Side-chain replacements in an antibody Fv modelled against an Xre type regulator

The target is an Xre type transcriptional regulator from the Rhizobium/Agrobacterium group.

Target sequence (residues cited without a prefix): MSRVKDDPSGNAVDVSTLKALSFQERLAIGLRRLKAERGLSNKDLAEQLGVSEAYMSQVTRAMRDVKLSTLDKMQREWNVIIEDLLRVTEDDLSRIEALKAHRGKKKAPETTS

Starting Fv (heavy chain H: and light chain L:, each numbered sequentially): VH: QVQLVQSGAEVKKPGESVKVSCKASGYTFTEHFIHWVRQAPGQGLEWMGWINIAIGYIQYNEKFKGRVTITADKSTSTAYMELSSLRSEDTAVYYCARGKLALDYWGQGTTVTVSS VL: DIQMTQSPSSLSASVGDRVTITCKASQNVKSFLAWYQQKPGKAPKLLISSATSLQSGVPSRFSGSGSGTDFTLTISSLQPEDFATYFCQQSYSLPPTFGQGTKVEIK

Every structure and binding outcome here comes from prediction rather than measurement.

The first variant carries L:F32I, replacing a CDR-L1 phenylalanine that lies against target residues D44, E47 and Q48. The model reports greatly impaired binding, so the starting design remains the incumbent, the best design so far. No reliable pose emerges, but a branched isoleucine probably cannot cover the helical surface that the flat ring spans.

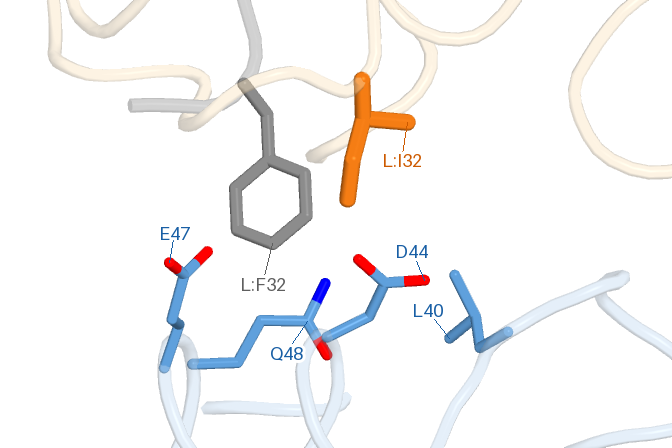
L:F32I beside L40, D44, E47 and Q48, with the old side chain gray, the new one orange and target residues blue. Here and below, any dashes link polar atoms that lie close in one sampled model; the text goes by what most predictions agree on, which may be fewer bonds.

H:L101K replaces a CDR-H3 leucine that rests on L40. Against the incumbent, this variant wins on predicted affinity by a wide margin and takes its place. The lysine still touches L40 and also reaches D44, forming a salt bridge, while L:Y92 gains backbone hydrogen bonding with Q48. Lysine likely suits the site because its methylene chain can stand in for leucine while its amino group meets the neighbouring acid.

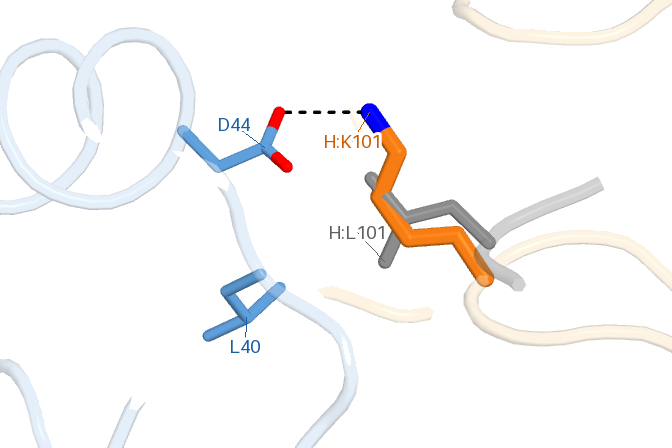
H:L101K with target residues L40 and D44.

L:F32N puts a small amide in place of the ring covering D44, E47 and Q48. Once it is introduced, the modelled interaction weakens sharply, and the incumbent stays. The complex cannot be placed with confidence. Since neither isoleucine nor asparagine substitutes, ring size and shape seem to matter beyond hydrophobicity alone.

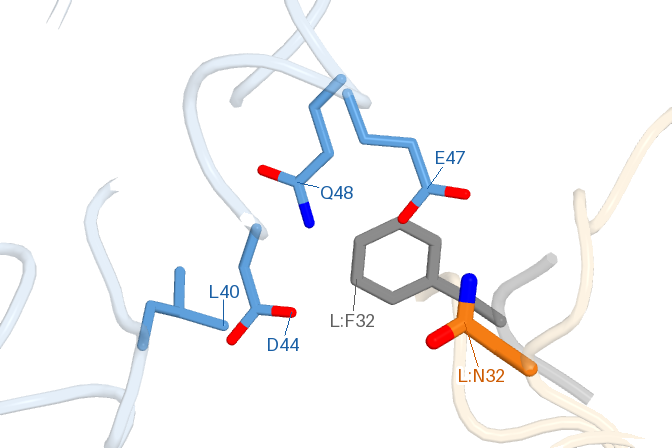
L:F32N with target residues L40, D44, E47 and Q48.

H:F33Q alters the CDR-H1 phenylalanine that contacts E37, R38 and G39, where a target helix runs into a loop. Computed binding is much weaker, and phenylalanine is retained. There is no dependable pose to inspect, though a flexible, polar glutamine plausibly fits this helix end less well than a rigid ring.

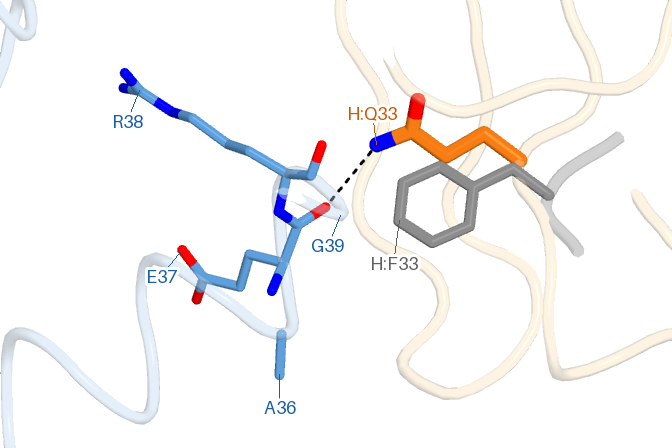
H:F33Q with target residues A36, E37, R38 and G39.

The next variant pairs H:A54K in CDR-H2 with L:S93N in CDR-L3. Neither original residue contacts the target consistently. If tested, the pair is expected to come out ahead of the incumbent, and both replacements are carried forward. H:K54 still has no stable partner, while L:N93 grazes E77, W78 and N79. Such faint contacts do not explain the gain, and neither replacement can be credited alone.

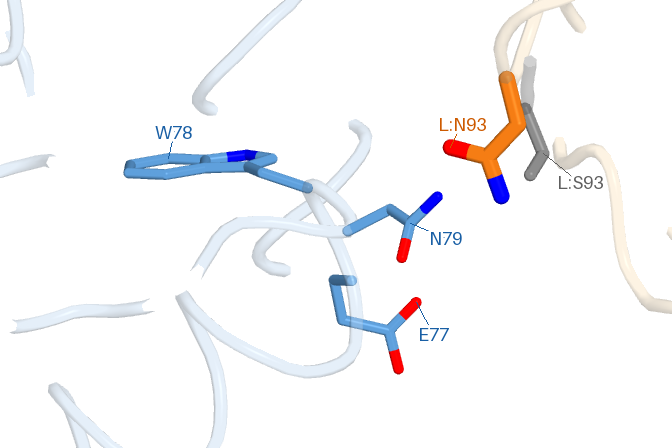
L:S93N with target residues E77, W78 and N79.

H:A102S adds a hydroxyl to a CDR-H3 alanine that has no lasting contact with the target. This variant is predicted to be about as effective a binder as the incumbent, which keeps its alanine. The pose moves, but serine finds no steady partner either, so the hydroxyl appears to add little.

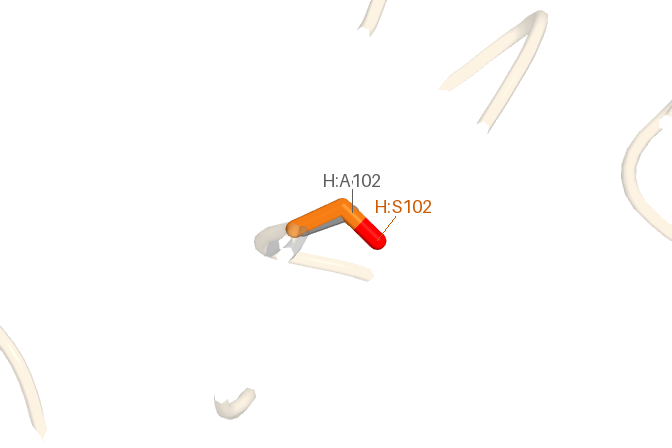
H:A102S, with the old binder laid onto the new pose and no target residue near enough to draw.

L:S31D replaces a CDR-L1 serine that hydrogen bonds to E47 through both backbone and side chain. The model gives severely impaired binding, and the variant is dropped. Those bonds give way to a close approach between the aspartate and E47. Charge repulsion probably compounds the loss of the hydroxyl donor.

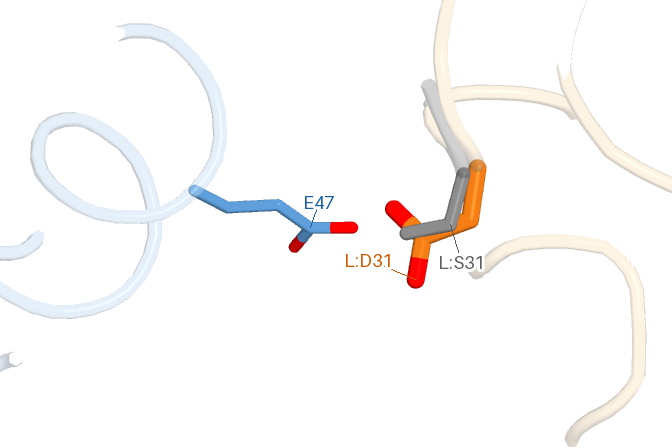
L:S31D with target residue E47.

H:Y57F removes the hydroxyl from a CDR-H2 tyrosine that leans on E37. The variant roughly ties with the incumbent on predicted affinity, and tyrosine stays. Phenylalanine makes the same contact, which suggests that the hydroxyl is dispensable.

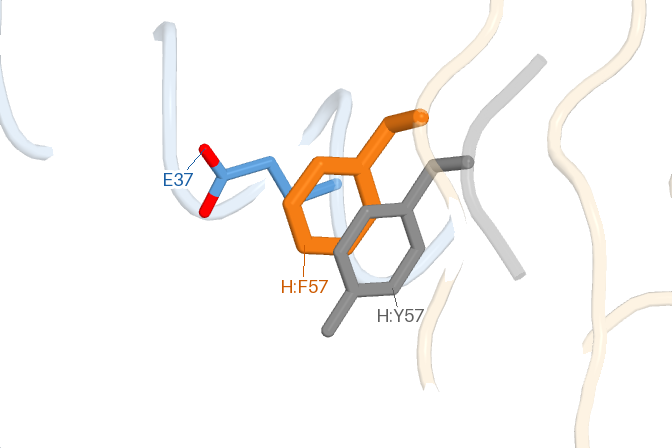
H:Y57F with target residue E37.

H:Y57E exchanges the same ring beside E37 for an acid. With this replacement, the computed interaction weakens greatly, leaving the incumbent in place. The glutamate still touches E37, but in doing so it brings two negative charges together, the likely source of the penalty.

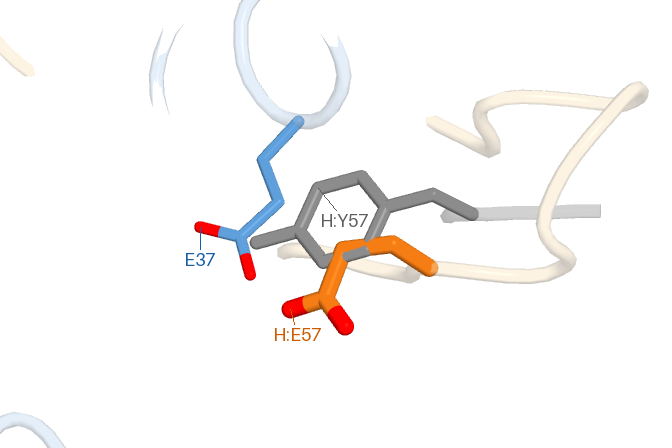
H:Y57E with target residue E37.

L:L94P changes a CDR-L3 leucine that only brushes R38. The calculation gives tighter binding, and this variant becomes the incumbent. Proline sits against R38, and the adjacent L:N93 now hydrogen bonds to R38 and the E77 backbone while resting on W78. Because proline restricts the backbone, it may hold the loop in a shape that brings its neighbour into play.

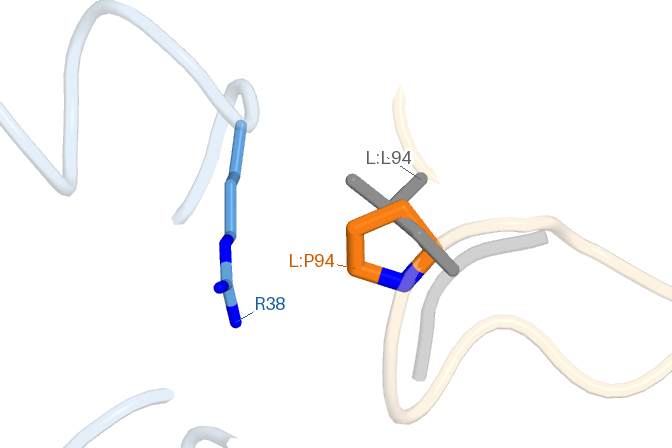
L:L94P with target residue R38.

H:F33G removes the side chain that covers E37, R38 and G39. In a test, it is predicted to fall far behind the incumbent, so it is not kept. Glycine makes no sustained contact, H:W50 loses its hydrogen bond to the E37 backbone, and L:N93 lets go of R38 and W78. The ring thus appears to support contacts made by both antibody chains.

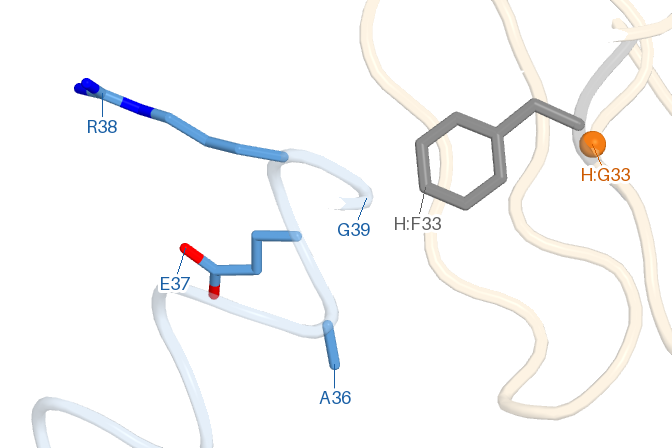
H:F33G with target residues A36, E37, R38 and G39.

L:Y92I and L:N93S are made together. The tyrosine lies along Q48, shares backbone hydrogen bonds with it and also bonds to E77, while the asparagine engages R38, E77 and W78. The variant is modelled as a much weaker binder than the incumbent, and neither replacement is adopted. Isoleucine keeps part of the hold on Q48 but not the E77 bond, serine merely skims N79, and H:K101 leaves L40. The lost polar contacts are a plausible cause, but the cost cannot be divided between the two replacements.

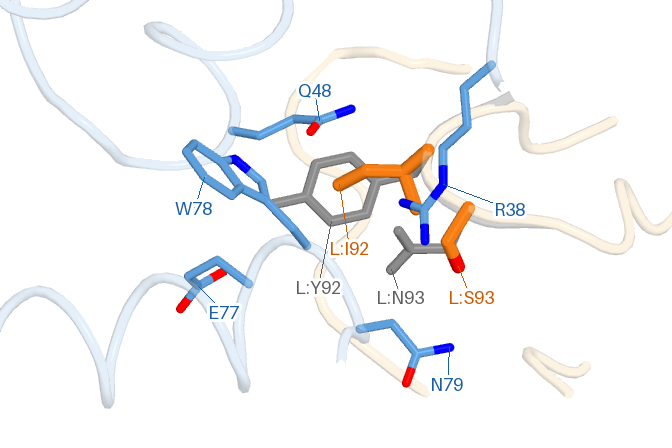
L:Y92I and L:N93S with target residues R38, Q48, E77, W78 and N79.

L:Y92R changes only the tyrosine that links Q48 and E77. The model returns strongly impaired binding, and the incumbent stands. Arginine contacts Q48, hydrogen bonds to the backbone at Q48 and E77, and forms a salt bridge with E77. However, L:K30 loses its own bridge to E77 and now touches Q48, while L:N93 loses its bonds to R38 and E77. The new ion pair seems to displace a network worth more than itself.

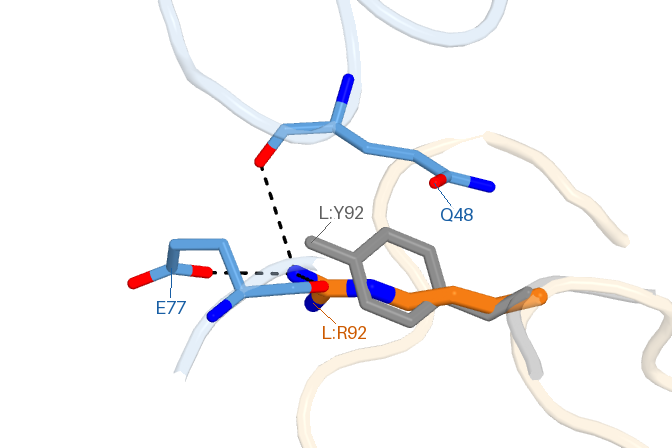
L:Y92R with target residues Q48 and E77.

H:Y57H substitutes a smaller ring for the tyrosine resting on E37. On computed affinity it is about even with the incumbent, which is retained. Histidine preserves the contact. Taken with the phenylalanine and glutamate variants, this suggests that the position accepts various aromatic rings but not a negative charge.

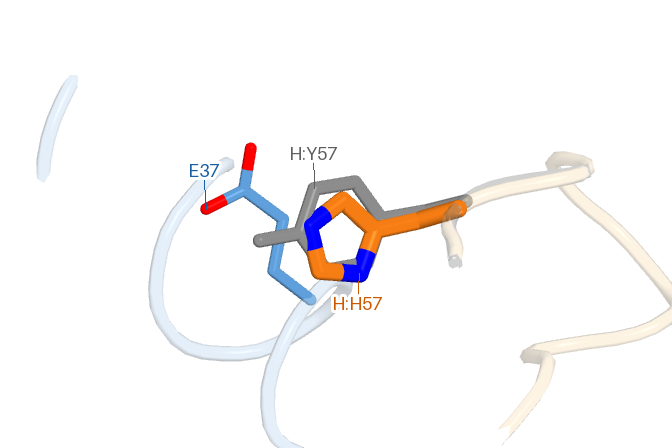
H:Y57H with target residue E37.

H:F33V and L:Y92N together replace the ring over E37, R38 and G39 and the ring between Q48 and E77. Once both are introduced, the predicted interaction weakens greatly, and the pair is discarded. In a shifted pose, valine has no regular contact, and asparagine bonds to Q48 but not E77. H:I55 picks up E37 and L:K30 picks up Q48, but H:W50 loses its backbone bond to E37 and L:N93 parts from R38 and W78. Either replacement could be responsible, since both positions are sensitive on their own.

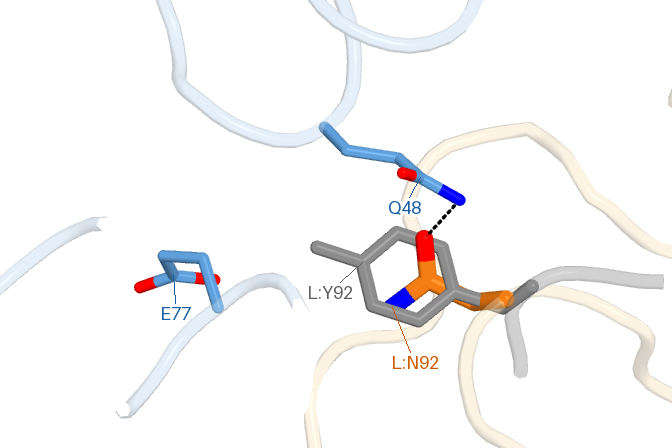
L:Y92N with target residues Q48 and E77.

L:F32N is now made in the current incumbent, where the phenylalanine still covers D44, E47 and Q48. Computed binding is far weaker, and the ring stays. The pose shifts, asparagine hardly reaches E47, and the heavy chain loses the contacts of H:F33 and H:W50 with E37 and of H:K101 with L40. The ring probably helps orient the whole Fv, a role that the intervening gains do not cover.

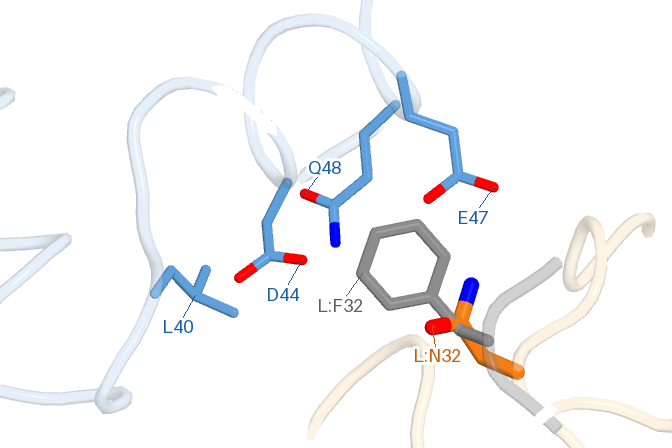
L:F32N in the current incumbent, with target residues L40, D44, E47 and Q48.

The best design overall carries H:A54K, H:L101K, L:S93N and L:L94P. It has a confidently modelled interface and is predicted to bind far better than the starting Fv.

Final sequence: VH: QVQLVQSGAEVKKPGESVKVSCKASGYTFTEHFIHWVRQAPGQGLEWMGWINIKIGYIQYNEKFKGRVTITADKSTSTAYMELSSLRSEDTAVYYCARGKKALDYWGQGTTVTVSS VL: DIQMTQSPSSLSASVGDRVTITCKASQNVKSFLAWYQQKPGKAPKLLISSATSLQSGVPSRFSGSGSGTDFTLTISSLQPEDFATYFCQQSYNPPPTFGQGTKVEIK

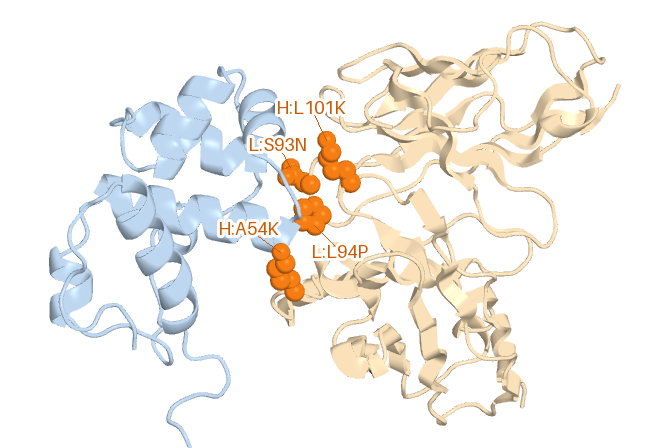
The final complex, with the target pale blue, the binder pale orange and the side chains that differ from the start as orange spheres.

Against this acid-rich surface, the predictions favor three aromatic anchors: phenylalanine at H:33 over E37, R38 and G39, phenylalanine at L:32 over D44, E47 and Q48, and tyrosine at L:92 between Q48 and E77. Around them they favor a lysine at H:101 that spans L40 and D44, a serine at L:31 that hydrogen bonds to E47, and a proline at L:94 beside an asparagine at L:93, together engaging R38, E77 and W78. H:57 accepts tyrosine, phenylalanine or histidine. H:W50, H:N52, H:I55, H:K100 and L:K30 also touch the target, but their preferences are untested.

The predictions argue against shrinking the anchors, placing acids beside E37 or E47, and adding a salt bridge at the expense of established contacts. Positive charge is favored where, as at H:101, it reaches a target acid and preserves the packing already there.